Target, a bacterial metallo-beta-lactamase domain-containing protein: MWQLPFENYTGELVFLQEGDFIEVGEDRLAVLLTPGHSPGSLSFYAEKEGFVIGGDVLFNGSVGRTDLPGGSFTTLFQSIQTKLFVLPDDTKVYSGHGPVTTIGFEKMNNPYVKLF

Starting binder, a 64-residue minibinder: PPNRLKIEVISEDETVIYEGDETPEILIEAILKALELSENTEVELKIKRKDGEKTLRIDTGKPR

Computed backbone of the complex, before any changes:
């Protein structure tokens, strides 16, 4: 039972949002809101294991497309700068598109979002 | 023996199941699939382990 006029029942269902954590066994993933490709795009950061999962956000040498409805390159740029590039440089990035990369490599080399 | 992990990625159109020894790779693959599907529809991520089950909802088409 999802919704009632005077109370909400979600059962064990939780919409993920910025600041949430997912605990799977001994792994803990921090949920980051990284919009730009989609307005609700999420990334999942495993601090202990040193990786971040971000679908269509940051790729090796590229970024997620921003030309679909709800997309914005300015928003994506801000997400990458403020949420991902603040992670340790050796943090691995898994996007499902192309090879695994690191935050440090993309900060120096990514033609769309590099700092210099 | 290693712990077992089963993750069901459930959307309006399909369910994809990831199952095996509990490793980061299975979790990464399941989350990437959930992110892919959630662009167009709400996705449930059911994470099943020996000590219980968690269900999470992802909808990246809408900010939360």
């Amino acid at each position: 039972m999802w919704q009632l006029p005077f109370e909400n029942y979600t059962g064990e269902l939780v919409f993920l949002q910025e600041g949430d954590f997912i605990e799977v066994g001994e792994d803990r993933l921090a949920v980051l809101l990284t919009p730009g490709h989609s307005p609700g795009s999420l990334s999942f950061y495993a601090e202990k294991e040193g990786f971040v999962i971000g679908g269509d956000v940051l790729f090796n040498g590229s970024v997620g497309r921003t030309d679909l409805p709800g997309g914005s390159f300015t928003t994506l740029f801000q997400s990458i700068q403020t949420k991902l590039f603040v992670l340790p440089d050796d943090t691995k990035v898994y996007s499902g598109h192309g090879p695994v990369t690191t935050i440090g490599f993309e900060k120096m080399n990514n033609p769309y979002v590099k700092l210099f | 023996p290693p712990n077992r992990l089963k993750i069901e990625v459930i959307s309006e159109d399909e369910t994809v199941i990831y199952e095996g020894d509990e490793t980061p790779e299975i979790l990464i693959e399941a989350i990437l699939k959930a992110l892919e599907l959630s662009e167009n529809t709400e996705v449930e991520l059911k994470i099943k382990r020996k000590d219980g089950e968690k269900t999470l909802r992802i909808d990246t088409g809408k900010p939360r």

The site was a largely hydrophobic surface of target strands and loops. The binder's helix lay against target L29, F44, F51, I53 and Y94, while its fourth strand ran beside target F15, L16 and I22. All structures and binding effects here were computed rather than measured, and may be mistaken. Substitutions always refer to the binder.

## Variant 1

After E42W, the predicted interface was less stable than the starting one. The loop glutamate had grazed target F15, whereas tryptophan found no steady partner, so its extra surface apparently went unused.

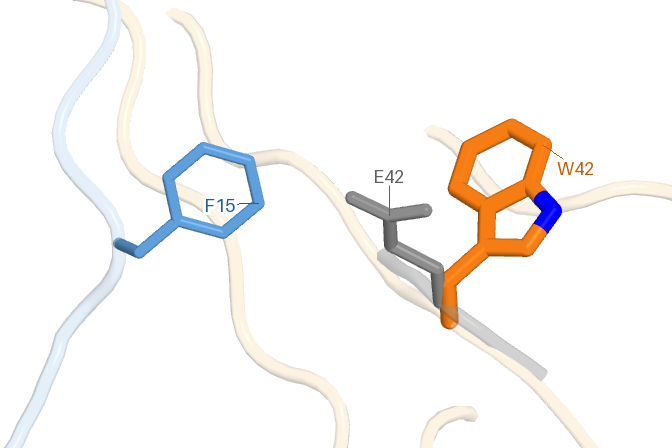
E42W beside target F15, with the old side chain gray, the new one orange and target residues blue. Only one of the repeated predictions is pictured each time, with dashes for its possible hydrogen bonds; the text counts only contacts that most of the models share.

## Variant 2

Put simply, I28F, L35K, E44G and I47L were predicted to make the binder stick far less tightly. No reliable pose emerged. Helix residues I28 and L35 had covered target F51, I53, Y94 and F44, and strand residue I47 had met target V24. Crowding, buried charge or a strand loosened by glycine could each have contributed.

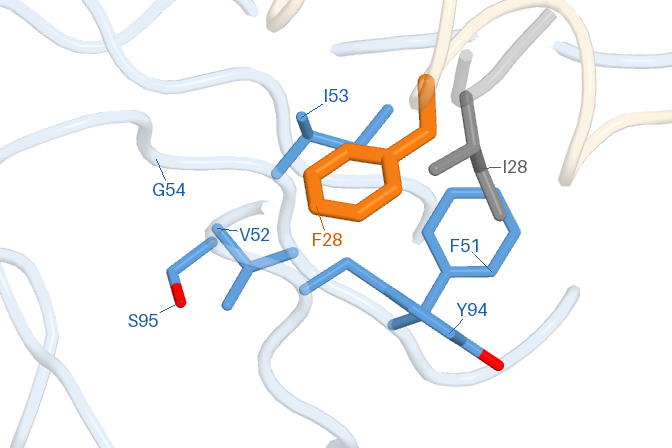
I28F, overlaid on the earlier pose, near target F51, I53 and Y94.

## Variant 3

Following L35M, K54D, R57I and R64Y, the binder was expected to bind less tightly. The pose shifted, and although M35 still reached target F44, the fourth strand lost its hydrogen bonds from K54 and R57 to the backbone of target E23 and L16. That probably loosened its anchoring.

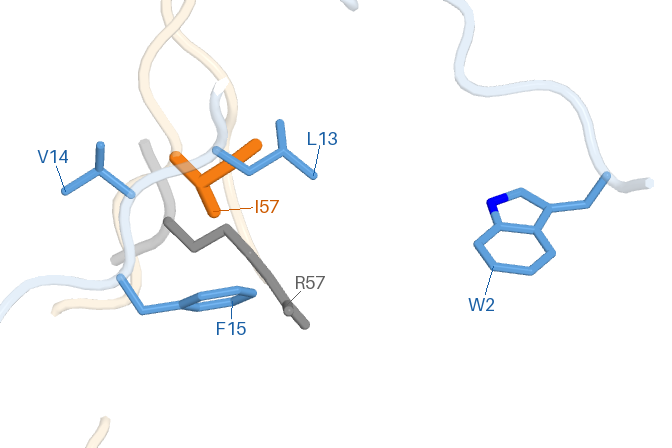
R57I near target L13, V14 and F15.

## Variant 4

With E22L, E25D, I28A and R57Y, modelled binding was weaker. In a shifted pose, the small A28 no longer reached target F51, and Y57 lacked the backbone bond to target L16. New contacts, including a hydrogen bond from D25 to target Y94, apparently did not compensate.

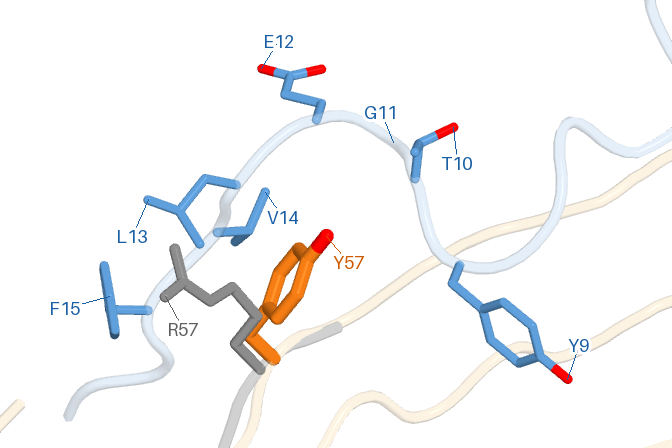
R57Y near target E12, L13 and F15.

## Variant 5

The predicted interface after L27D was far less stable, and the binder could not be placed with confidence. This helix leucine had rested against target V24 and L29. Aspartate is costly to bury among such hydrocarbon side chains, and target D27 might also have repelled it.

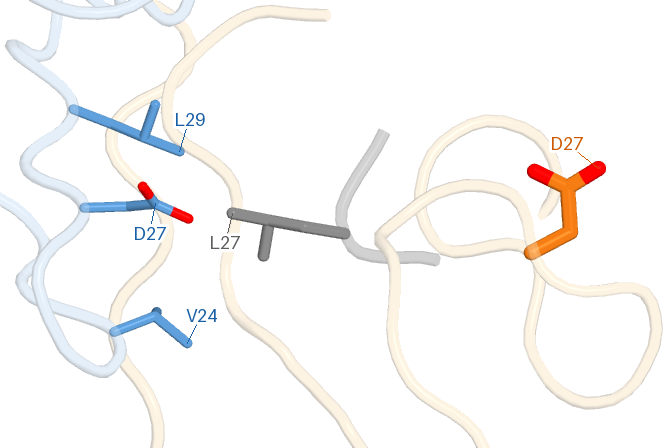
L27D, overlaid on the earlier pose, with target V24, D27 and L29.

## Variant 6

L27S likewise made the binder stick far less tightly in the prediction, again without a dependable pose. Since serine is neutral, charge alone could not explain both results. Losing leucine's hydrophobic bulk, needed for the interface or the binder's own fold, was the likelier cause.

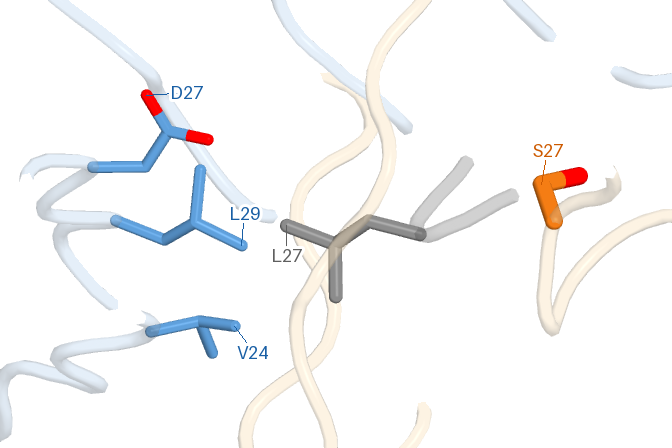
L27S, overlaid on the earlier pose, with target V24, D27 and L29.

## Variant 7

Following E44D and E53R, the binder was expected to bind about as tightly as before. Neither strand position had held a steady contact. R53 now met target T10, and binder T55 formed a backbone bond with target V14, but these peripheral additions seemed to count for little. The starting binder remained the best design so far.

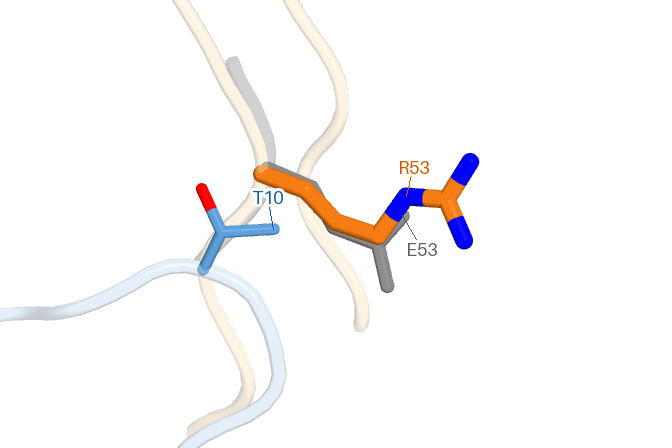
E53R beside target T10.

## Variant 8

With L56F, modelled binding was stronger. Both side chains lay against target L16 and I22, so the larger aromatic ring probably filled the same hydrophobic space beside the fourth strand more completely. L56F was carried forward.

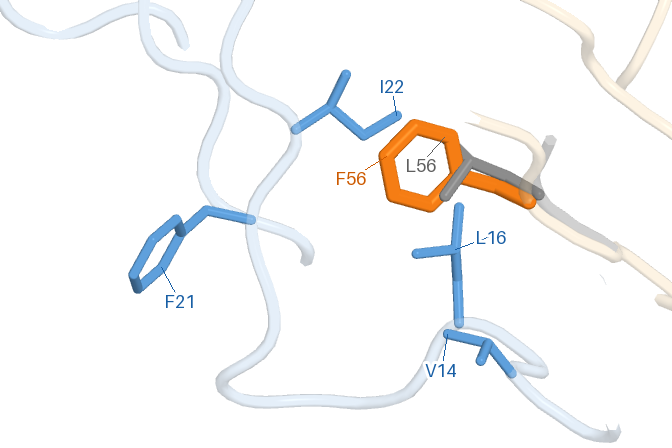
L56F among target V14, L16, F21 and I22.

## Variant 9

After L32V, E53I, I58K and P63N, the predicted interface was far less stable than that of the best design so far. The shorter V32 lost target I53 and G96, while K58 gave up target L16 and brought a charge beside target L42. The binder's tail also loosened, as position 63 left target P39 and T60 lost its bonds to target S38 and G40.

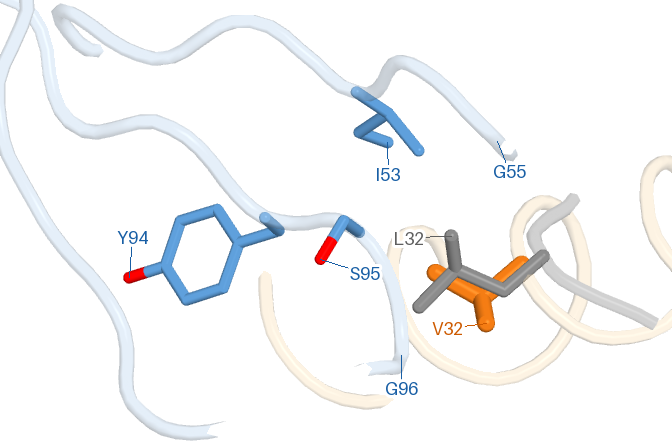
L32V near target I53, S95 and G96.

## Variant 10

Put simply, E22A, L35Y, L45P and G61E were predicted to make the binder stick far less tightly. No credible pose was found. Tyrosine might have crowded the place L35 occupied against target L42 and F44, and proline, lacking a backbone NH, might have disrupted the binder's third strand.

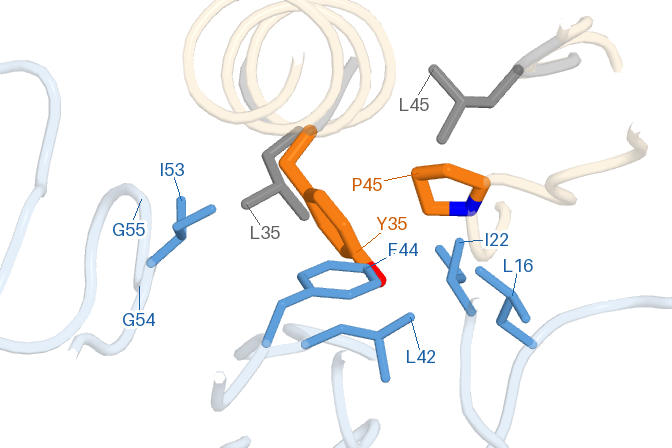
L35Y and L45P, overlaid on the earlier pose, near target I22, L42 and F44.

## Variant 11

Following I17V and G61S, the binder was expected to bind more tightly. Position 17, in the second strand, had no steady target contact either way, and the loop's S61 only brushed target P39 and G40. The contacts did not explain the gain. Both substitutions were kept.

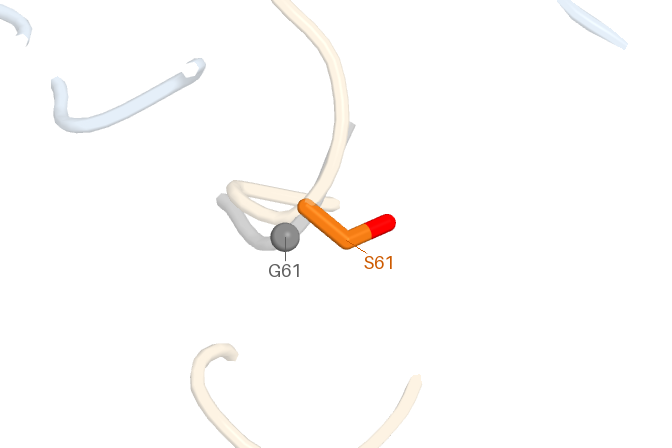
G61S, with no target residue close enough to be drawn.

## Variant 12

With R49W and F56W, modelled binding was about as strong as in the best design so far. W49 settled against target V24, and W56 retained target L16 and I22. However, binder L27 left target V24 and L29, and K54 lost its bond to target E23, so gains and losses may have cancelled. Neither substitution was kept.

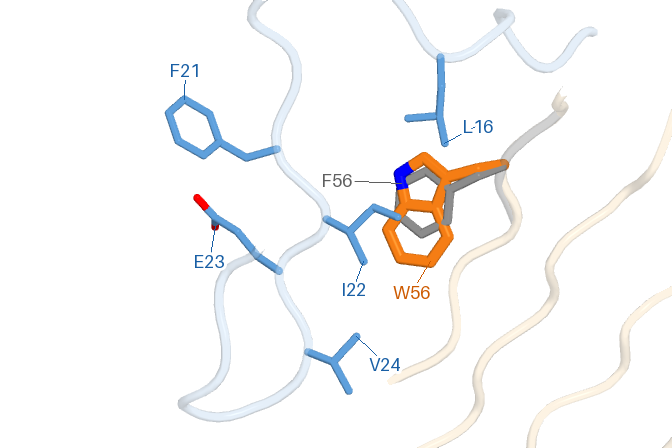
F56W near target L16, F21 and I22.

## Variant 13

After I10A, E22Q, N40G and E42W, the predicted interface was more stable, and all four were carried forward. E22 had only skimmed the target, but the neutral Q22 hydrogen-bonded to target D27 and the backbone of target V24. W42 lay against target L13 and F15, unlike in variant 1, suggesting that its fit depended on the surrounding sequence. Positions 10 and 40 made no steady contact, and no single substitution could be credited.

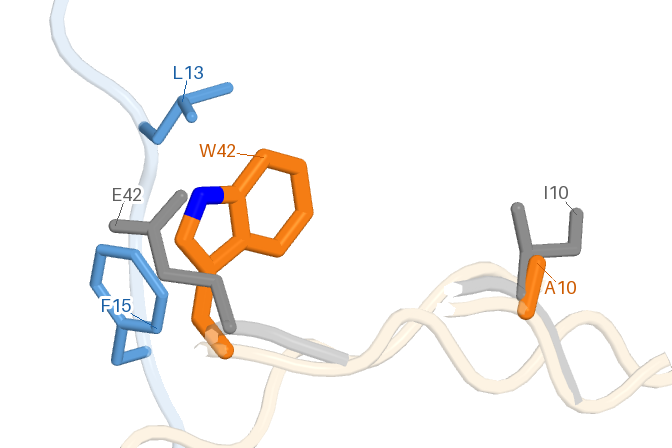
E42W and I10A, with target L13 and F15.

## Variant 14

Q22H was predicted to leave the binder sticking about as tightly as before. Histidine lost the backbone bond to target V24, but still lay against that residue and bonded to target D27, which apparently sufficed. Q22 stayed.

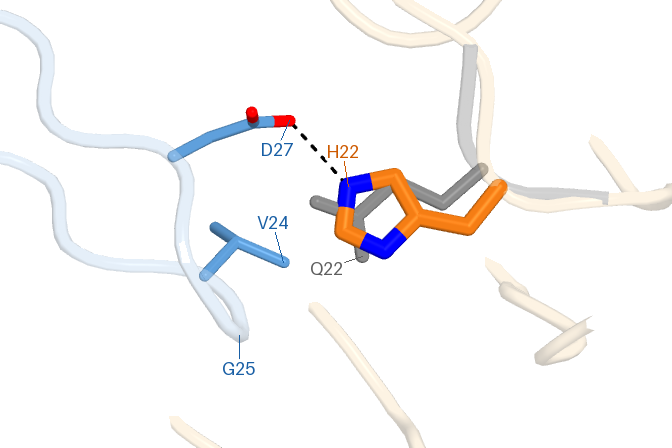
Q22H beside target V24, G25 and D27.

## Variant 15

Following R49L, I58M, D59L and R64L, the binder was expected to bind far less tightly. M58 extended its reach to target L42 and F44, but positions 59 and 64 both left target F15. Binder W42 also lost target L13, and K54 its bond to target E23. Added hydrophobicity seemed a poor substitute for these contacts.

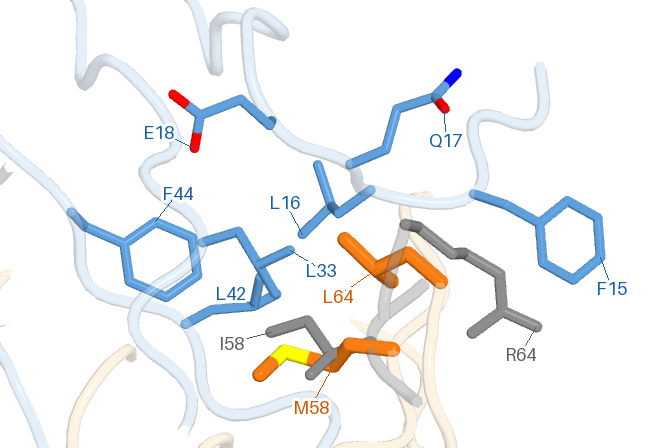
I58M and R64L near target F15, L16, Q17, L42 and F44.

## Variant 16

With Q22N, I31V, L35Y and R57M, modelled binding was far weaker. The shorter N22 lost glutamine's hydrogen bonds, and V31 no longer reached target L29. Y35 bonded to the backbone of target L42 and S43, and M57 to that of target V14, yet binder E39 and K54 lost their bonds to target H37 and E23. The new bonds may have come at the expense of the overall fit.

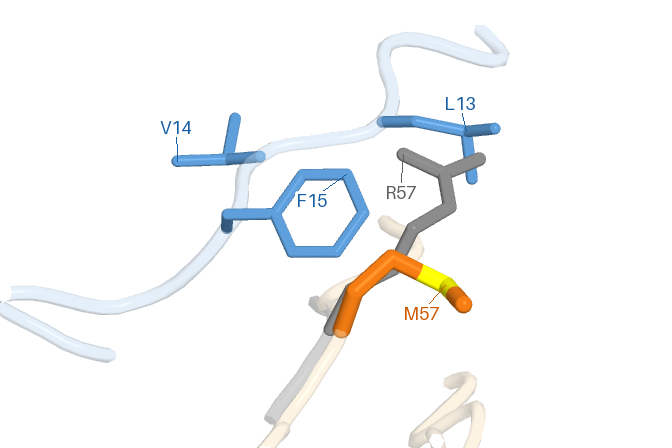
R57M beside target L13, V14 and F15.

## What the target wants

The best design overall was variant 13, with a confidently modelled interface and predicted binding far stronger than at the start. It carried I10A, I17V, E22Q, N40G, E42W, L56F and G61S.

Final sequence: PPNRLKIEVASEDETVVYEGDQTPEILIEAILKALELSEGTWVELKIKRKDGEKTFRIDTSKPR

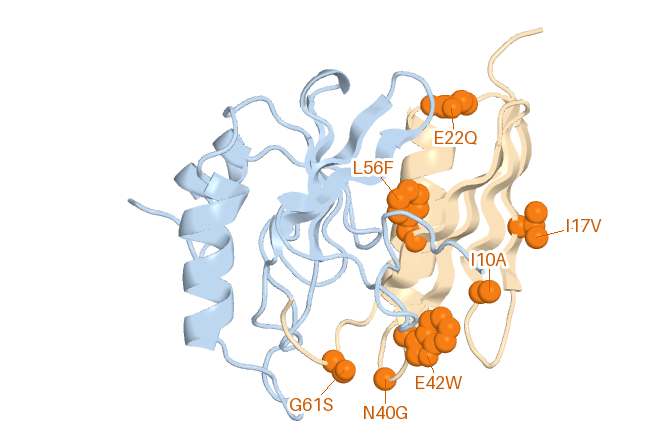
The final complex, with the target pale blue, the binder pale orange and side chains differing from the start as orange spheres.

The predictions favored a hydrophobic helix face, with binder P24, I28, I31, L32 and L35 covering target F44, F51, I53 and Y94. They also favored an aromatic residue at binder position 56 against target L16 and I22, with I58 nearby and the backbones of R57 and T60 bonded to target L16 and G40. At the edges, they favored glutamine or histidine at binder position 22 facing target D27, and K54 reaching target E23. W42 suited target L13 and F15, but only in the later sequence.

The clearest thing to avoid was a small polar or acidic residue at binder position 27, even though L27 made no steady target contact in the final model. Shrinking, enlarging or charging the helix's other contact residues also accompanied weaker predicted binding, as did replacing R57 or I58, although these were tested only alongside other substitutions.